The target is dephospho-CoA kinase from the TACK group of archaea.

Target sequence: MYENIVRYRYVALLGLPGSGKDVAADIISKELGFCQIRMSEVLSSYLSELGVVPTRESLREHGIRLRKEKGPQIIADLTYQRIIKEKAPGFVINGIRNIEEVDFFREKFGDDFISIAIYSPRKLRYLRLVQRNRSGFDRKDYRSFLRDDRVEVELFGLGNAIALADELIVNDGSIEDLKKSLLRILLI

Starting nanobody, numbered sequentially along the chain: QVQLQESGGGLVQPGGSLRLSCAASGLTVSTYQMGWFRQAPGKEREFVAMIMGINEYTDYADSVKGRFTISRDNGKNTVYLQMDSLKPEDTAVYYCAAHSRGLLRRSVPELYPSWGQGTQVTVSS

Folding the sequences together gives this model.
């Protein structure tokens, strides 16, 4: 039985594509009443305020450029500025790309912050991604998946963030199993 | 040791205003869930307002919404309750309460471990 006490008000979710981190974010948002913040949406809003039309290509291009010019934590800083203004009892931060962004949030939120890595075996992640892209010729072959997977780890530094997370959940079971694991970490 | 000291209570006419203060020591109001509760004679202690987190998330009882404003001054480690448009029904002892973490059920007084001694607010003609 869970009590009315939330251990952490700022939760970072980390995981490779197909790991189930988006499902985990939805569970936390629904069960705890937390506001989910996606860093890509923070960047999109920022660019729109500057008059840039947000497209998939412009978000990728500007995200890379901003991190090079202003530091790897720049989009985390923009996310923090959004959090300060948002009226919610807690937050789930999704879309983290590197350890510097995690370090930024830990510095800002202290003991009220946790990073949770959501891990699933590579074959399972592939099958989930294929199922989500089942329209026509959208299927990604396994070799392309393995290549993209390495890019997430090697280029963006997500592997370091996952390896250094405060907690790890192996997501190879049901949504109910994932929910129980999340609530065990987040509630007293 | 956490200590909470309320002040600012008194006698006021209907429609008047009061500002309550809760000075805190042994905790940091910016990181704690800080709340105001009140208790009228013969009644249960009831939720009035709360403030918590870096983002200053607030919540209010329906009976005071639009009339009362909770705020804090992190430099003075103090929480305030600005009470405007006071009614006789607002007559009560007002208590400051604190919890080190966020509460899902923030309006339940039994969940708060730390309390002040209270300050009397009386609204009468």

All structures and binding effects here are computational predictions, with no experimental measurement behind them.

What does Met52Gln, in the binder's CDR2, do? The mutant outperforms the start by a wide margin in silico and becomes the template, the design on which later replacements are made. The start has no reliable pose, whereas Gln52 hydrogen-bonds to the backbone of target Pro89. Its amide may supply an anchor that methionine cannot.

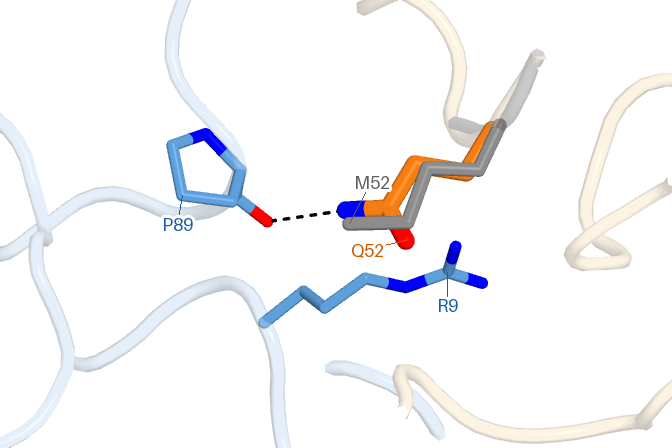
Met52Gln with target Arg9 and Pro89, showing the old side chain in gray, the new in orange and target residues in blue. Dashes in these pictures mark polar contacts in a single prediction; a bond that most other predictions lack is treated as absent in the text.

How do Asn55Leu and Tyr57Thr fare together in CDR2? They underperform badly in silico, leaving no dependable pose. In the template, Asn55 rests against target Ile84 and Phe91 and hydrogen-bonds to the backbone of Glu86 and Ala88, while Tyr57 lies along the target's Lys87, Ala88 and Pro89 loop. Losing either the amide or the ring could be responsible.

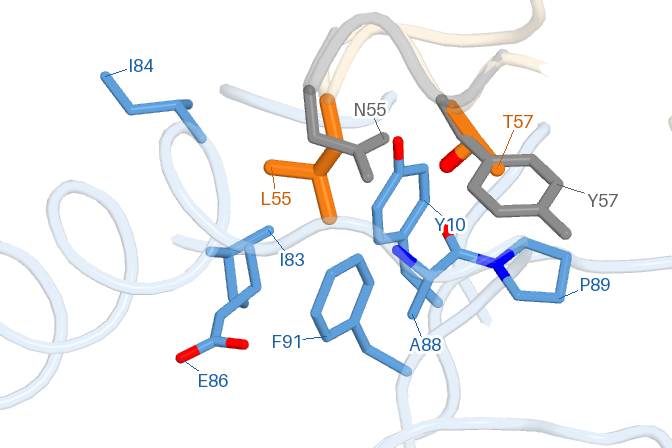
Asn55Leu and Tyr57Thr overlaid on the earlier pose, near target Ile84, Glu86, Ala88 and Pro89.

What about Asn55Tyr with Tyr57Lys? This pair also falls far short of the template in silico, and its placement is uncertain. A bulky ring replaces the small amide at 55 and a flexible, charged chain replaces the ring at 57, but their effects cannot be separated.

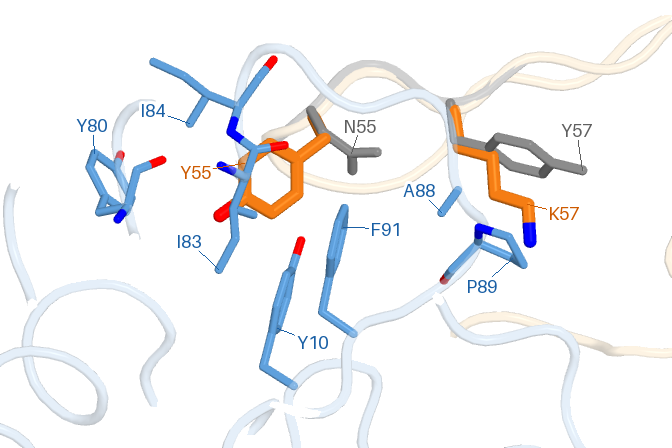
Asn55Tyr and Tyr57Lys overlaid on the earlier pose, near target Ile84, Ala88, Pro89 and Phe91.

What happens with Tyr57Thr alone? It underperforms heavily in silico, again without a reliable pose. Threonine is probably too small to cover the target's Pro89 loop. This replacement could account for the earlier result with Asn55Leu, so leucine at 55 remains unjudged.

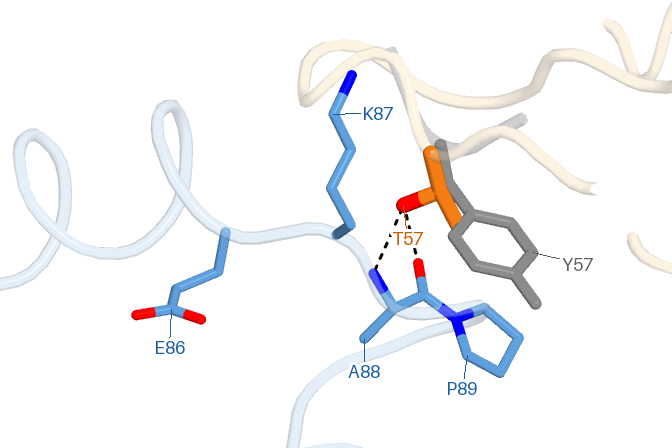
Tyr57Thr beside target Glu86, Lys87, Ala88 and Pro89.

How does Arg105Tyr, in CDR3, compare? The mutant underperforms in silico. Arg105 has no consistent partner on the target, while Tyr105 leans against target Asn4. The added contact does not explain the decline.

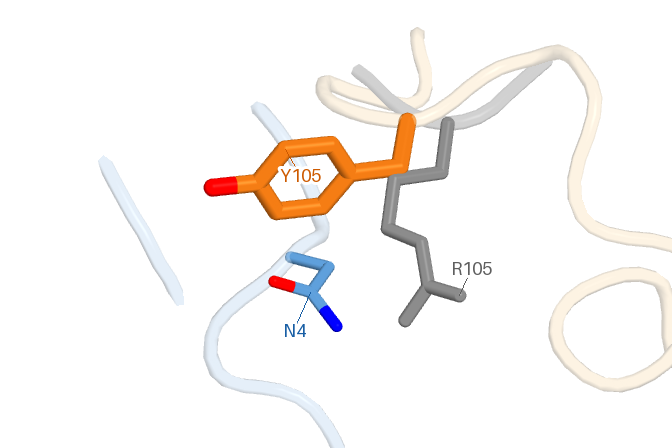
Arg105Tyr beside target Asn4.

What comes of Tyr57Ile? In silico it underperforms by a large margin, and the pose becomes unreliable. Isoleucine is hydrophobic but branched rather than flat, which suggests that hydrophobicity alone is not enough against the target's Pro89 loop.

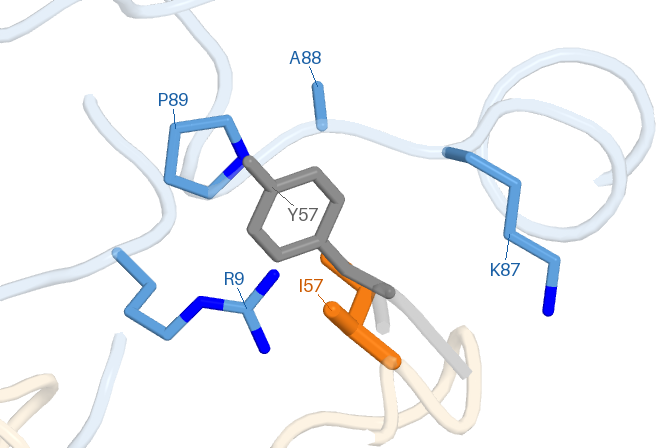
Tyr57Ile with target Arg9, Lys87, Ala88 and Pro89.

What is the effect of Leu104Val in CDR3? It underperforms the template in silico. Leu104 forms a backbone-to-backbone hydrogen bond with target Asn4 and nestles among Asn4, Val6, Leu32 and Leu187. Val104 keeps no lasting contact, perhaps because it is too short to reach this largely hydrophobic patch. Binder Leu111 also takes over from Arg101 in touching target Ile5.

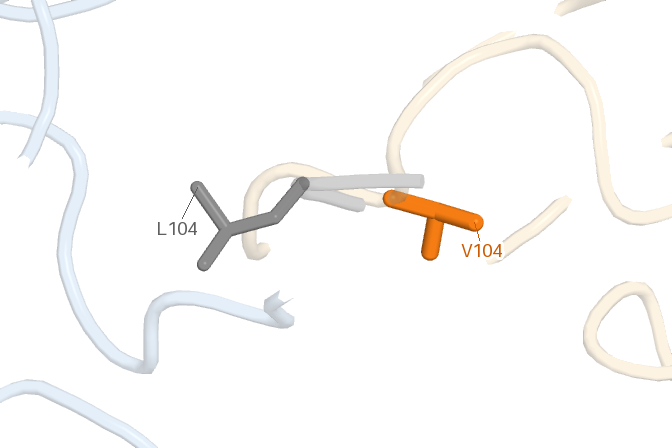
Leu104Val with the old binder overlaid on the new pose and no target residue near enough to draw.

How does Gly53Ala fare in CDR2? It underperforms severely in silico and cannot be placed with confidence. Gly53 only grazes target Arg9 and Tyr10, so its contacts explain little. There may be no room for a methyl group, or the loop may need a backbone shape that favors glycine.

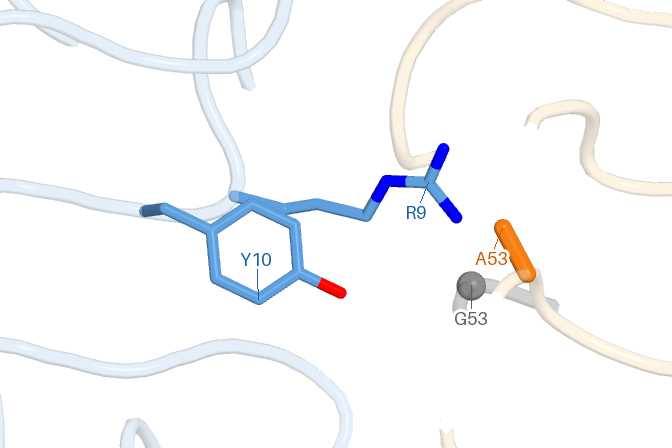
Gly53Ala beside target Arg9 and Tyr10.

And Gly102Ala, in CDR3? This mutant outperforms the template in silico and replaces it. Ala102 keeps the glycine's backbone-to-backbone hydrogen bond with target Val6 and adds packing against Arg9. Elsewhere, binder Gln52 gains a hydrogen bond to target Arg9, and binder Arg105 gains one to target Asn4. The methyl group plausibly fills a small gap and steadies the loop.

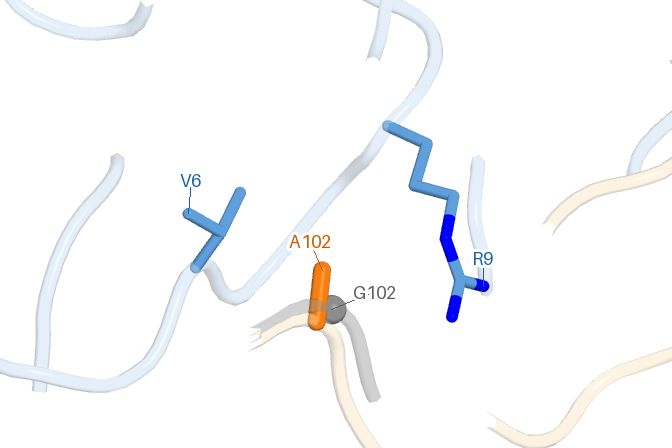
Gly102Ala with target Val6 and Arg9.

What do Arg101Thr and Arg105Tyr do together in CDR3? They greatly underperform the new template in silico, with no trustworthy pose. The template's Arg101 rests on target Ile5, and its Arg105 bonds to Asn4. Arg105Tyr was already unfavorable on the previous template, so the loss cannot be pinned on Arg101Thr alone.

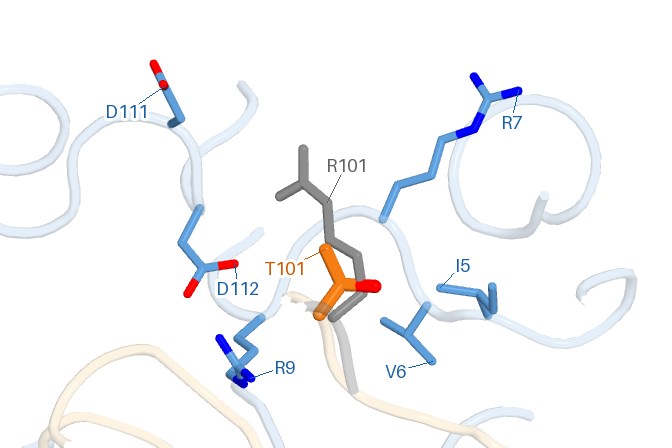
Arg101Thr with target Ile5, Val6, Arg7, Arg9, Asp111 and Asp112.

How about Ile54Leu in CDR2 with Arg105Lys in CDR3? The mutant performs about level with the template in silico and is not kept. Ile54 hydrogen-bonds through its backbone to target Tyr10 and packs against Tyr10, Tyr80, Ile84 and Phe109, whereas Leu54 retains only Phe109. Lys105 merely brushes target Asn4. The thinner contacts do not explain the even result, though both replacements preserve the general chemistry.

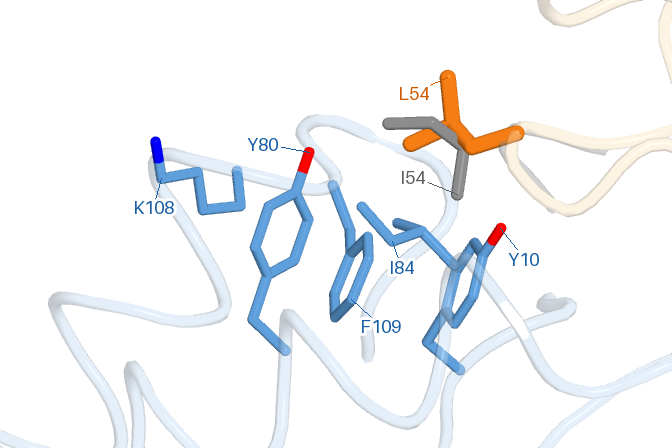
Ile54Leu among target Tyr10, Tyr80, Ile84 and Phe109.

Where does Tyr57Val stand? It underperforms the template by far in silico and has no settled pose. Like threonine and isoleucine, valine branches close to the backbone and presumably cannot spread over the target's Pro89 loop as a ring does.

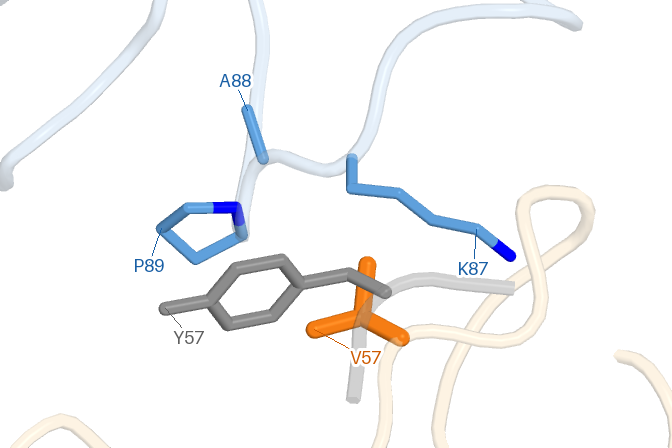
Tyr57Val beside target Lys87, Ala88 and Pro89.

What follows from Asn55Gln? It roughly matches the template in silico, and Asn55 stays. The longer amide still meets target Ile84 and Phe91 and bonds to the Ala88 backbone. It gives up hydrogen bonds to Glu86 and Lys87 but gains a bond and packing with Tyr10. Binder Ile54 stops packing on Tyr10, while binder Arg101 reaches target Arg7. These gains and losses appear to cancel.

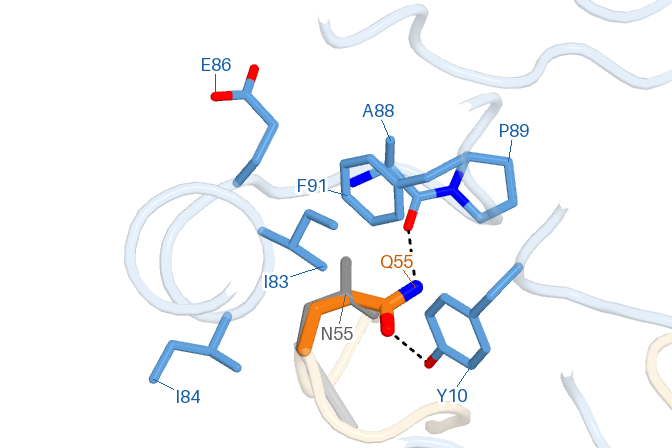
Asn55Gln with target Tyr10, Ile84, Glu86, Ala88 and Phe91.

How do Tyr57Asn and Arg105His fare as a pair? They underperform sharply in silico, leaving the pose in doubt. Both the ring on the target's Pro89 loop and the arginine that bonds to target Asn4 are gone. Earlier mutants make position 57 the likelier cause, but neither replacement is isolated.

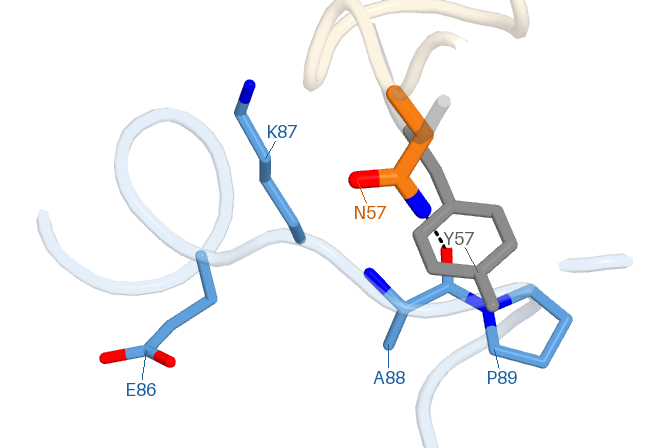
Tyr57Asn beside target Glu86, Lys87, Ala88 and Pro89.

What about Tyr57Phe in CDR2 with Leu111Glu in CDR3? The pair outperforms the template in silico, and both replacements are carried forward. Phe57 covers the same three target residues as tyrosine, so the hydroxyl seems dispensable. Binder Glu111 packs on target Asn4 as leucine did, and its carboxylate adds a hydrogen bond there. Binder Leu104 and Arg105 gain bonds from their backbones to Asn4, although the earlier Arg105 bond is lost, and binder Leu103 now meets target Ile5. Neither replacement can take sole credit.

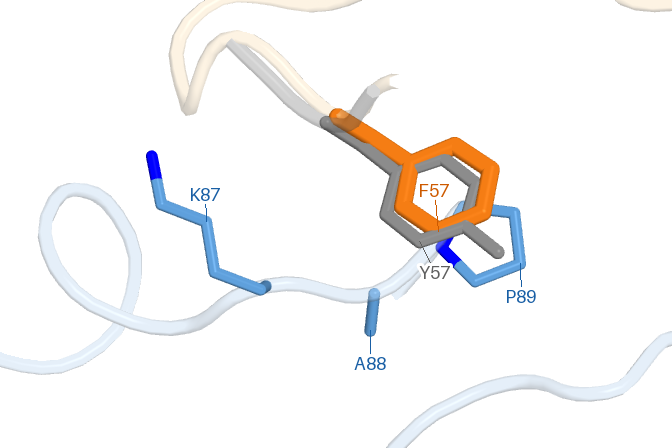
Tyr57Phe beside target Lys87, Ala88 and Pro89.

What does Tyr32Phe do in CDR1? It performs on a par with the template in silico and is not adopted. Either ring makes only glancing contact with target Arg9, so the hydroxyl probably contributes little.

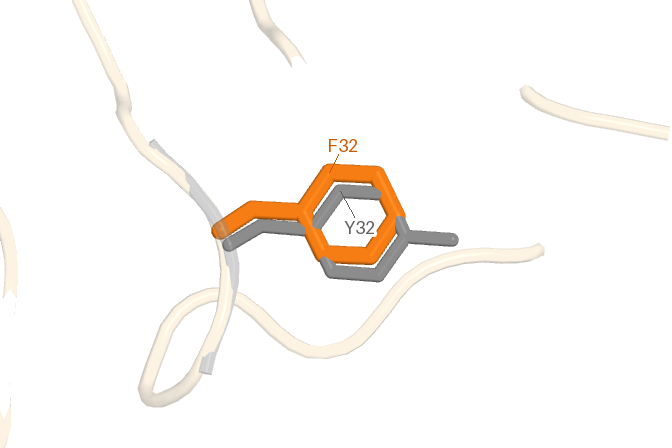
Tyr32Phe, with no target residue near enough to draw.

How do Ile54Ser and Phe57Arg compare with the template? Together they underperform drastically in silico, and no reliable pose remains. Serine removes the hydrophobic side chain that sits against target Tyr80, Ile84 and Phe109, while arginine replaces the ring with a positive charge near target Lys87. Either could be costly.

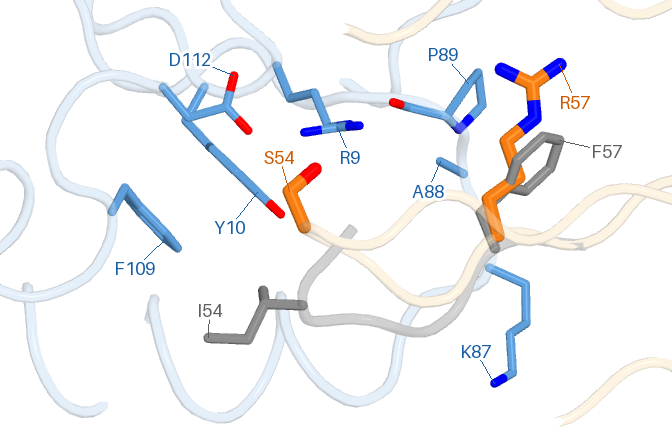
Ile54Ser and Phe57Arg overlaid on the earlier pose, near target Tyr10, Lys87, Pro89 and Phe109.

The best design overall carries Met52Gln, Tyr57Phe, Gly102Ala and Leu111Glu. It far outperforms the start in silico, and its interface is predicted with moderate confidence.

Final sequence: QVQLQESGGGLVQPGGSLRLSCAASGLTVSTYQMGWFRQAPGKEREFVAMIQGINEFTDYADSVKGRFTISRDNGKNTVYLQMDSLKPEDTAVYYCAAHSRALLRRSVPEEYPSWGQGTQVTVSS

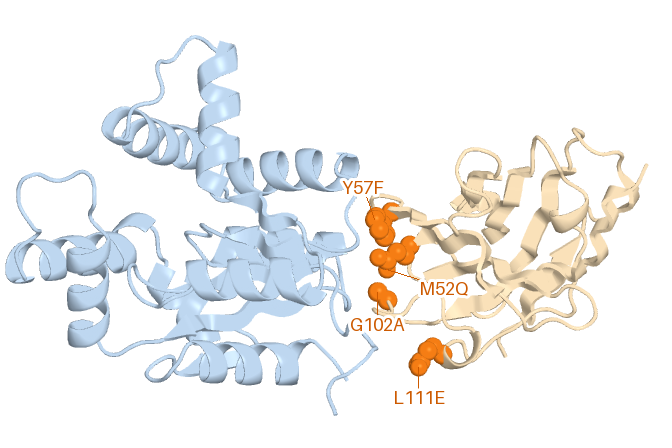
The final complex, with the target in pale blue, the binder in pale orange and side chains that differ from the start as orange spheres.

The predictions favor a binder that holds two neighboring parts of this target. CDR2 takes the Pro89 loop and the hydrophobic residues beside it. Here the models favor glutamine at binder position 52 to bond with target Arg9 and the Pro89 backbone, glycine at 53, and isoleucine or possibly leucine at 54 toward target Phe109. An amide, asparagine or glutamine, suits 55, and a flat aromatic ring suits 57.

CDR3 runs along the target's N-terminal stretch, pairing backbone to backbone with Asn4 and Val6, while binder His99, Arg101 and Leu103 rest on target Ile5. The predictions favor alanine at 102 against target Arg9, and leucine at 104 to reach target Val6, Leu32 and Leu187. Glutamate at binder position 111 suits target Asn4, though its support comes only from a paired replacement.

Above all, the predictions argue against losing the ring at 57 or adding a side chain at 53, and less strongly against valine at 104 or tyrosine at 105.